# Reading a minibinder's interface with a PilZ domain protein

The target, a PilZ domain-containing protein from Xanthomonadaceae: MIEHQRFSDRVPFAARVMVVRGDAAWVAEVKDLSEGGCGTFRPADCALEVADLVQLIFFDGPGRAVVVGARVARIAPASLGFEYHDPQTVPPT

The starting design, a 64-residue minibinder: SRERLFQGFRILLVGEPEADDHIYGLVNALDPSVDAEEIVAIYRADPEAGIDLLADVWSRAMSR

Predicted complex (target, then binder):
Amino acid sequence: MIEHQRFSDRVPFAARVMVVRGDAAWVAEVKDLSEGGCGTFRPADCALEVADLVQLIFFDGPGRAVVVGARVARIAPASLGFEYHDPQTVPPT
Amino acid sequence: SRERLFQGFRILLVGEPEADDHIYGLVNALDPSVDAEEIVAIYRADPEAGIDLLADVWSRAMSR
């Protein structure tokens, strides 16, 4: 049996995520989360491109943040898709 | 650019009721040896100075 790629169910989620590429950053509204990635609405003045390597910063409660390495997987008119380098909980912790 | 990084931190922090929590969270995740309380205090007195310090913490963490 050929092993499937890990399936990721996208779960709607309301939060902000900071997307950092080198020394540039954007704050995006999260649309949905999965173990393998997240979808966001497109932030203002976005200059991200498919395959860009980024760090995603999720805020996991009072005084806690989680930094997740990711790649821009998809760009659409109103949204961005990110694939994590390593699987995460939903939301990342 | 470094200015675009600063703008990201400004959007995350300025005018936000959760700004202190975000600074605590970032500093603790990036370099727990840094005094997050001190950065929060500097940020409250001068947001640009606080953001500059936070951006320095970020840059050092990413160069490791």

The site lies across the target's strands, where M18, V20, V27, I57 and F59 offer a nonpolar surface. Around it, the target presents a positively charged R16 and loops carrying D23 and P62.

The binder has four helices. Its F9 and L12 (helix 1), H22 and L26 (helix 2) and W58 (helix 4) cover the nonpolar surface, while its loop residue E16 forms a salt bridge with target R16. Below, target residues are always marked as such; all others are the binder's.

All structures and binding effects here are computed rather than measured. Each step mutates the baseline, the best design so far, and is compared with it.

## Step 1: L12W and M62L

L12W with M62L likely makes a far poorer binder than the baseline. L12 nestles against target M18 and F59, and M62 meets target Q55. The variant has no reliable modelled placement. Tryptophan may be too bulky here, but the two mutations cannot be separated.

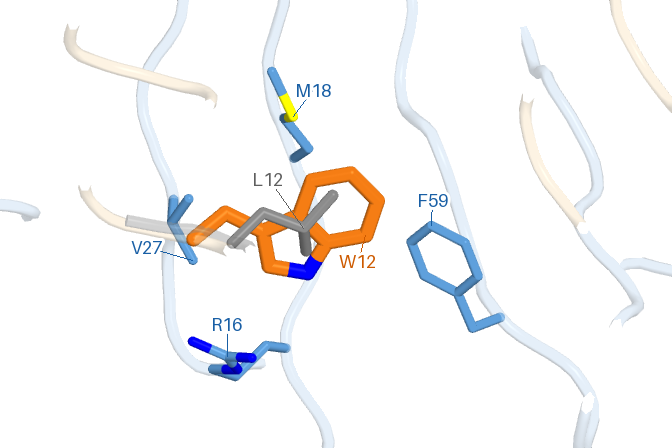
L12W, with the old side chain gray, the new one orange, and target R16, M18, V27 and F59 blue. In every panel, a dashed line is a polar contact in that particular model; the description keeps to bonds found in a majority of the models.

## Step 2: F9E and N28S

My read on F9E with N28S: probably a large loss in affinity. F9 rests on target M18, while N28 only grazes target G63. No convincing complex emerges, plausibly because burying a charge against a nonpolar surface is costly.

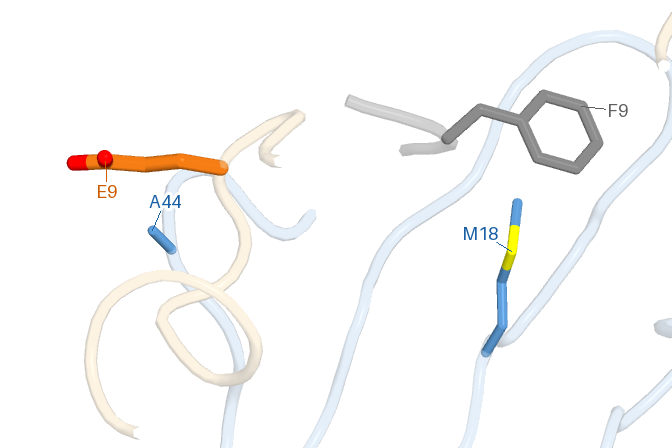
F9E, overlaid on the baseline's pose, with target M18 and A44.

## Step 3: F9V and Y24I

The F9V, Y24I variant is predicted to bind far worse than the baseline. I24 sits closer to target G63 than tyrosine does, but V9 hardly reaches target M18, and W58 leaves target Q55. Thinner packing at position 9 may contribute in this background.

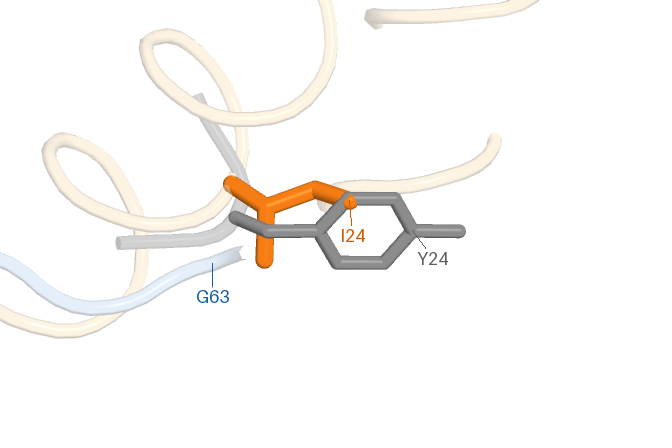
Y24I beside target G63.

## Step 4: Y24I, L26I and W58V

Relative to the baseline, Y24I, L26I and W58V make the modelled interaction stronger. I24 meets target R64, and I26 adds target A65 while keeping target I57 and F59. The smaller V58 retains only target V20.

Helix 1 adjusts too: L5 gains target V20 and A25, while R4 and I11 lose hydrogen bonds. Trimming large aromatics may let the helices settle better, though no single mutation can claim the gain. All three carry forward.

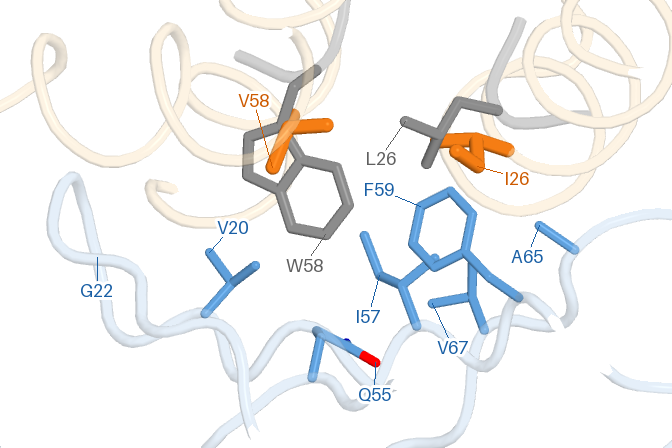
L26I and W58V with target V20, Q55, I57, F59 and A65.

## Step 5: L30I

The L30I variant is expected to lose affinity. Either side chain reaches target V67 from helix 2, but V58 loses target V20 as L13 gains target F59. Branching nearer the backbone may shift the surrounding fit.

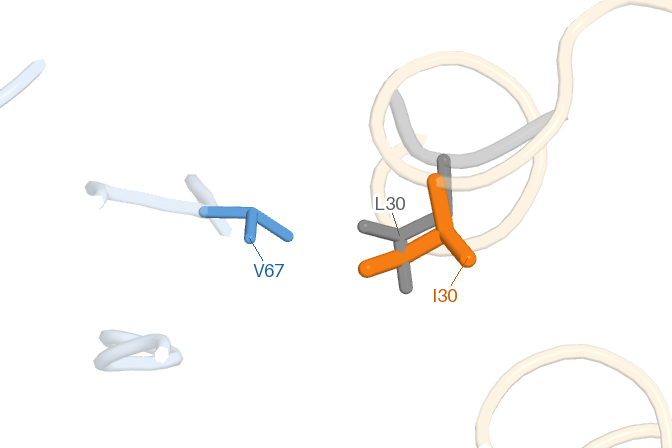
L30I beside target V67.

## Step 6: F6L and I42A

F6L with I42A likely makes a better binder. Neither position, in helices 1 and 3 respectively, has a stable target contact before or after. Elsewhere, L5, L13 and I26 gain target M18, F59 and V67 respectively, while V58 and S59 lose contacts. The effect seems indirect, perhaps through the binder's own packing. Both join the baseline.

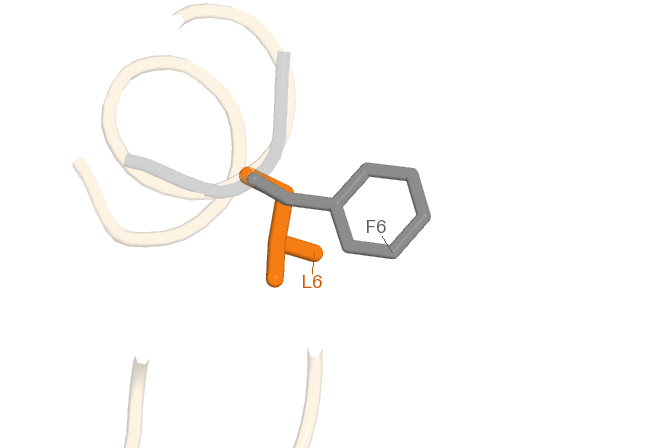
F6L, with no target residue near enough to draw.

## Step 7: F9L

My read on F9L: probably a gain in affinity. Phenylalanine touches target M18, I57 and F59; leucine keeps only the first. Although L5 and L12 also shed some packing, R4 regains target A24, and I11 gains target V27 and a backbone hydrogen bond to target R16. A smaller nonpolar residue may seat helix 1 better despite touching less itself. F9L carries forward.

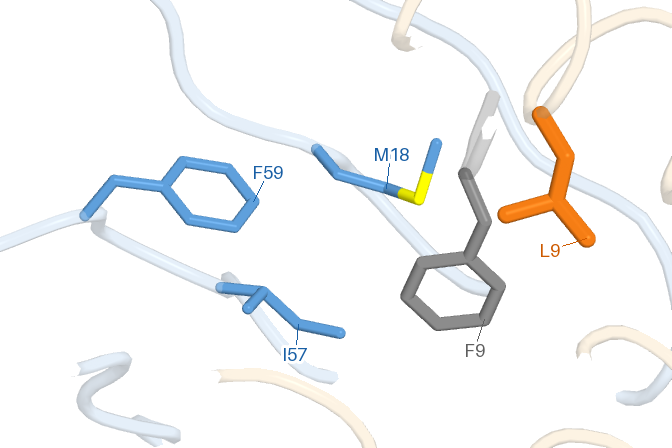
F9L with target M18, I57 and F59.

## Step 8: E16M and G25S

For the E16M, G25S variant, computed binding is far worse. In helix 2, S25 adds packing and a hydrogen bond to the backbone of target A65. However, neutral M16 cannot form the salt bridge with target R16, which also loses its backbone hydrogen bonds from I11 and L12. The new bond apparently cannot repay that loss.

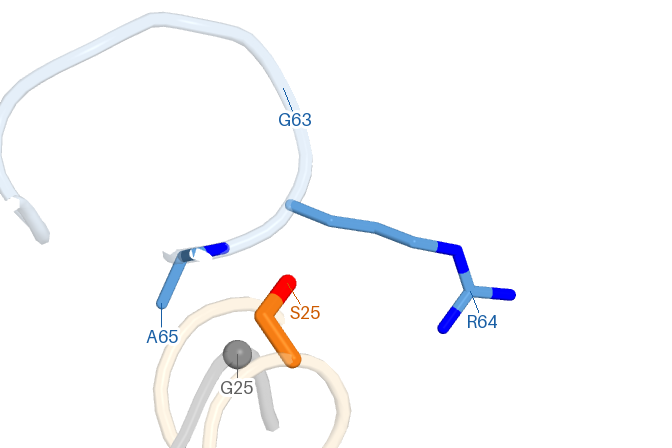
G25S with target G63, R64 and A65.

## Step 9: H22I and G25H

Together, H22I and G25H make the predicted interaction much weaker. I22 still meets target F59, and H25 hydrogen-bonds to the backbone of target G63, which glycine only skims. Yet D21 leaves target P62, and I11 loses its bond to target R16. A side chain at 25 may wedge the binder out of position.

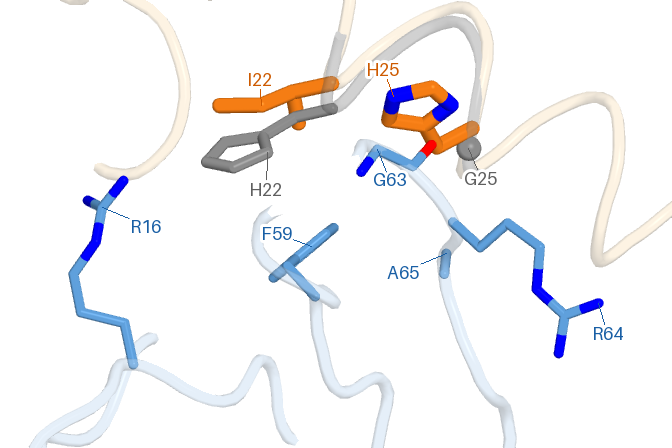
G25H and H22I with target R16, F59, G63, R64 and A65.

## Step 10: L9Y

The L9Y variant is expected to lose much of its affinity. Tyrosine still touches target M18, but target R16 loses I11's hydrogen bond and E16's packing. As in step 7, an aromatic ring seems to seat helix 1 less well, and the hydroxyl may add a burial cost.

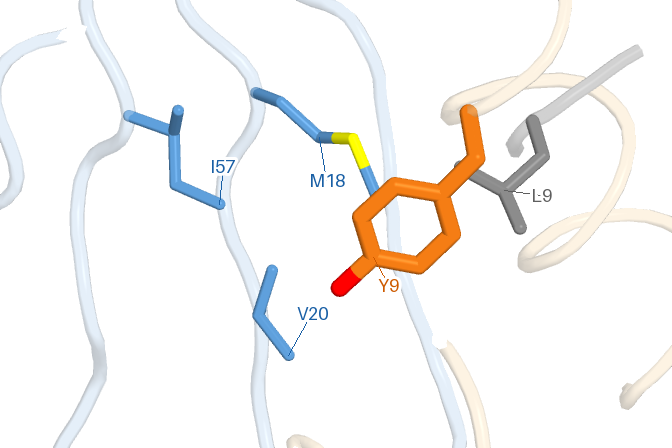
L9Y with target M18, V20 and I57.

## Step 11: L5H, G8F and G25N

L5H, G8F and G25N likely make a far poorer binder. In the baseline, L5 leans on target D23, G8 skims target M18, A25 and V27, and G25 also lies near the surface. Replacing these glycines could cause crowding, but the variant's placement is too uncertain to tell.

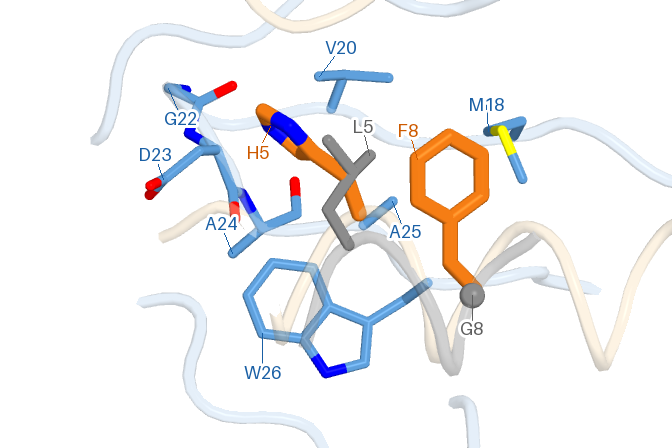
G8F and L5H, overlaid on the baseline's pose, with target M18, V20 and G22 through W26.

## Step 12: L5F and G25V

My read on L5F with G25V: probably a steep drop in affinity. Both add bulk where the baseline already approaches the target, at target D23 and target G63 through A65. Without a dependable model of the complex, crowding remains an inference.

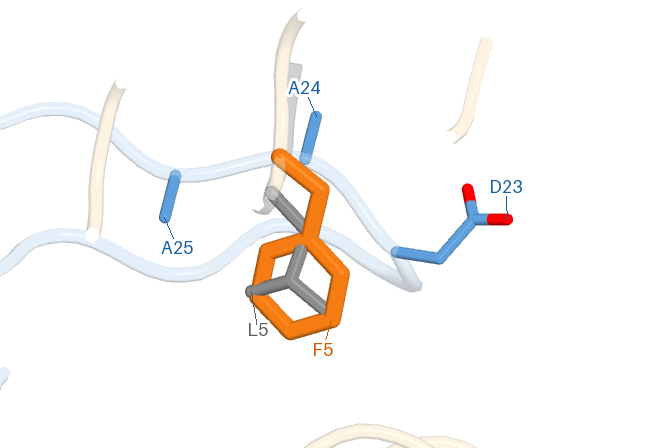
L5F, overlaid on the baseline's pose, with target D23, A24 and A25.

## Step 13: E16D, D20E and S59E

The E16D, D20E, S59E variant is predicted to bind far worse. E16 pairs with target R16, D20 has no lasting contact, and S59 brushes target D23. Glutamate at 59 might repel that aspartate, but there is no trustworthy placement to check.

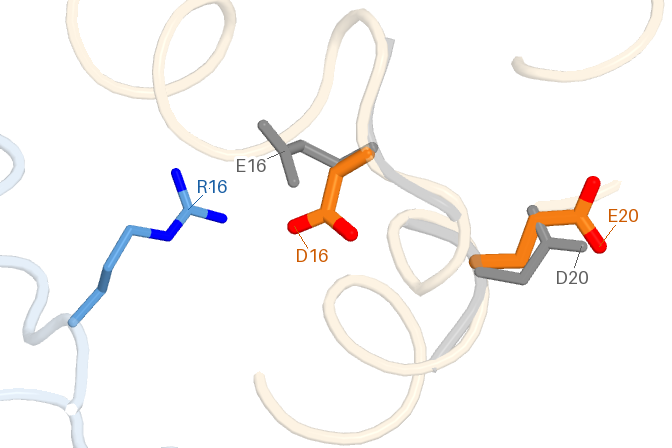
E16D and D20E, overlaid on the baseline's pose, with target R16.

## Step 14: E16D and I39V

E16D with I39V leaves the modelled interaction about as strong. The shorter D16 gives up packing on target R16 but keeps the salt bridge, and position 39 stays off the interface. E16D alone therefore probably does not explain step 13. The baseline stays.

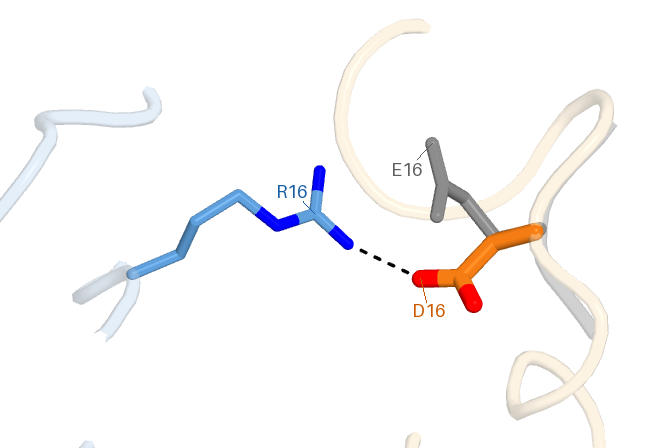
E16D beside target R16.

## Step 15: I24N

The I24N variant is expected to roughly keep the baseline's affinity. N24 only grazes target G63, where isoleucine packs, and D21 loses that contact too. This packing appears dispensable, and the mutation is not kept.

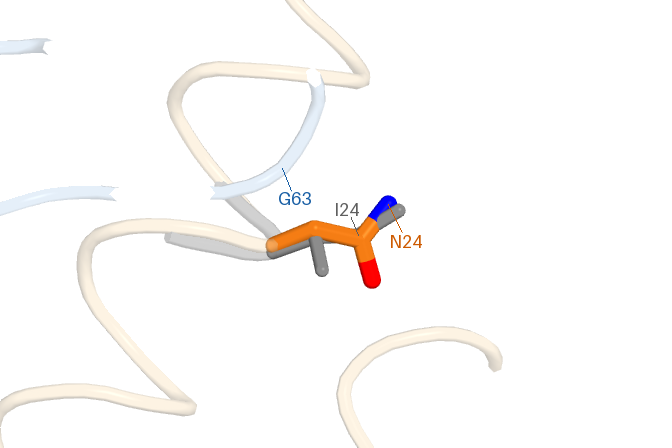
I24N beside target G63.

## Step 16: L9V, I11D and E16D

With L9V, I11D and E16D, the binder is likely on par with the baseline. V9 scarcely reaches target M18, but D16 holds the salt bridge. D11 preserves contact with target V27 and the bond to target R16, which, being a backbone bond, needs no particular side chain. Unlike in step 3, valine at 9 is tolerated, so context seems to matter. None carries forward.

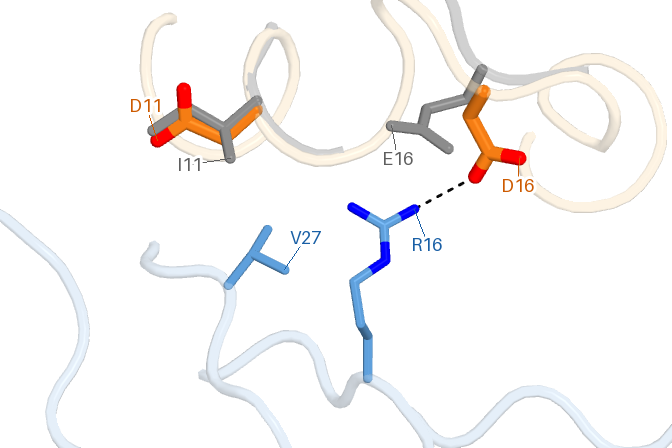
I11D and E16D with target R16 and V27.

## Step 17: S63N

For S63N, computed binding is about equivalent. Neither residue engages the target from the end of helix 4, and the baseline stands.

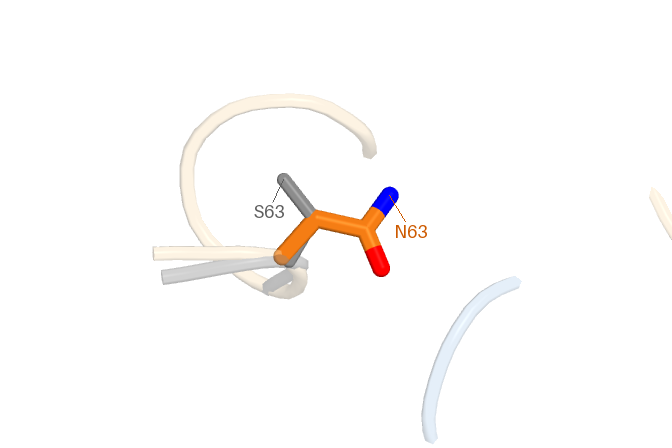
S63N, with no target residue near enough to draw.

## Step 18: I24V

I24V makes the predicted interaction neither clearly stronger nor weaker. Valine keeps the contact with target G63, though D21 loses it. Position 24 again looks permissive, and I24 stays.

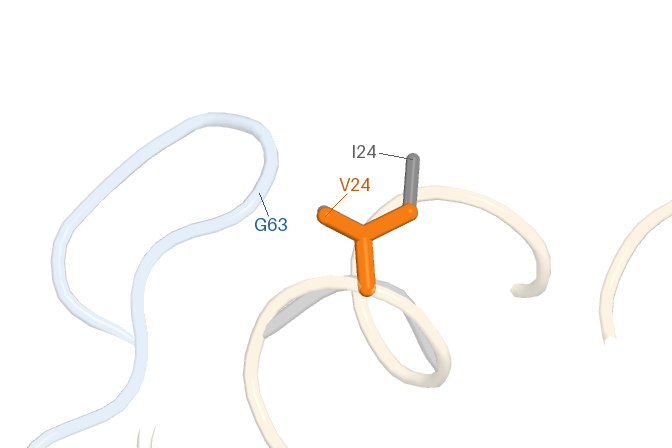
I24V beside target G63.

## Step 19: L5I, L12R and E16F

The L5I, L12R, E16F variant is expected to lose affinity heavily. It alters the residue touching target D23, puts a charge where L12 meets target M18, V27 and F59, and removes the acid paired with target R16. Any could contribute; no credible bound arrangement is found.

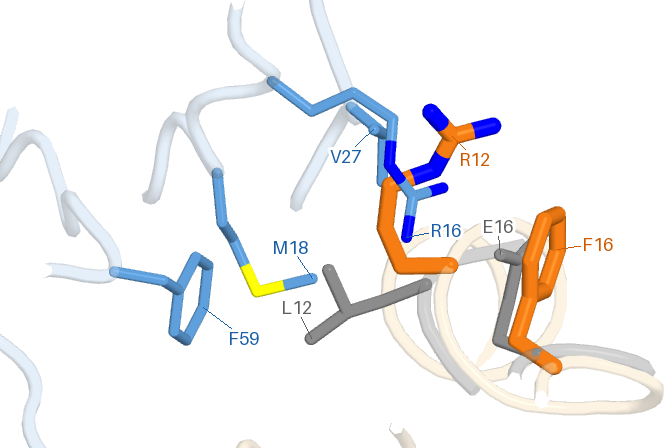
L12R and E16F, overlaid on the baseline's pose, with target R16, M18, V27 and F59.

## The final design: F6L, F9L, Y24I, L26I, I42A and W58V

The best design comes from step 7 and is predicted to bind far better than the start, with a confidently modelled interface.

Its sequence: SRERLLQGLRILLVGEPEADDHIIGIVNALDPSVDAEEIVAAYRADPEAGIDLLADVVSRAMSR

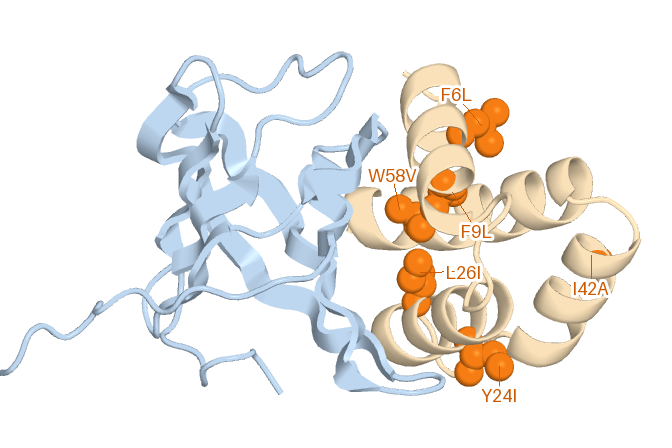
The final complex, with the target pale blue, the binder pale orange, and side chains that differ from the start as orange spheres.

## What this target wants

The predictions favor moderately sized nonpolar side chains over the strands: L9 and L12 on target M18, L12 and I26 alongside H22 on target F59, and L30 on target V67. Leucine beats both aromatics tried at 9 and isoleucine at 30. The other retained mutations are supported only as groups.

They also favor surrounding target R16 with an acid at 16, either glutamate or aspartate, and backbone hydrogen bonds from positions 11 and 12. At the rim of the final model, S1 hydrogen-bonds to target D23 and R4 pairs with target D45. Positions 24 and 63 tolerate some variation.

The predictions argue against charge at 9 or 12, extra bulk at 12, and replacing L5, G8 or G25, although each of those changes appears only alongside others. Above all, they disfavor new local contacts that come at the expense of the whole network around target R16.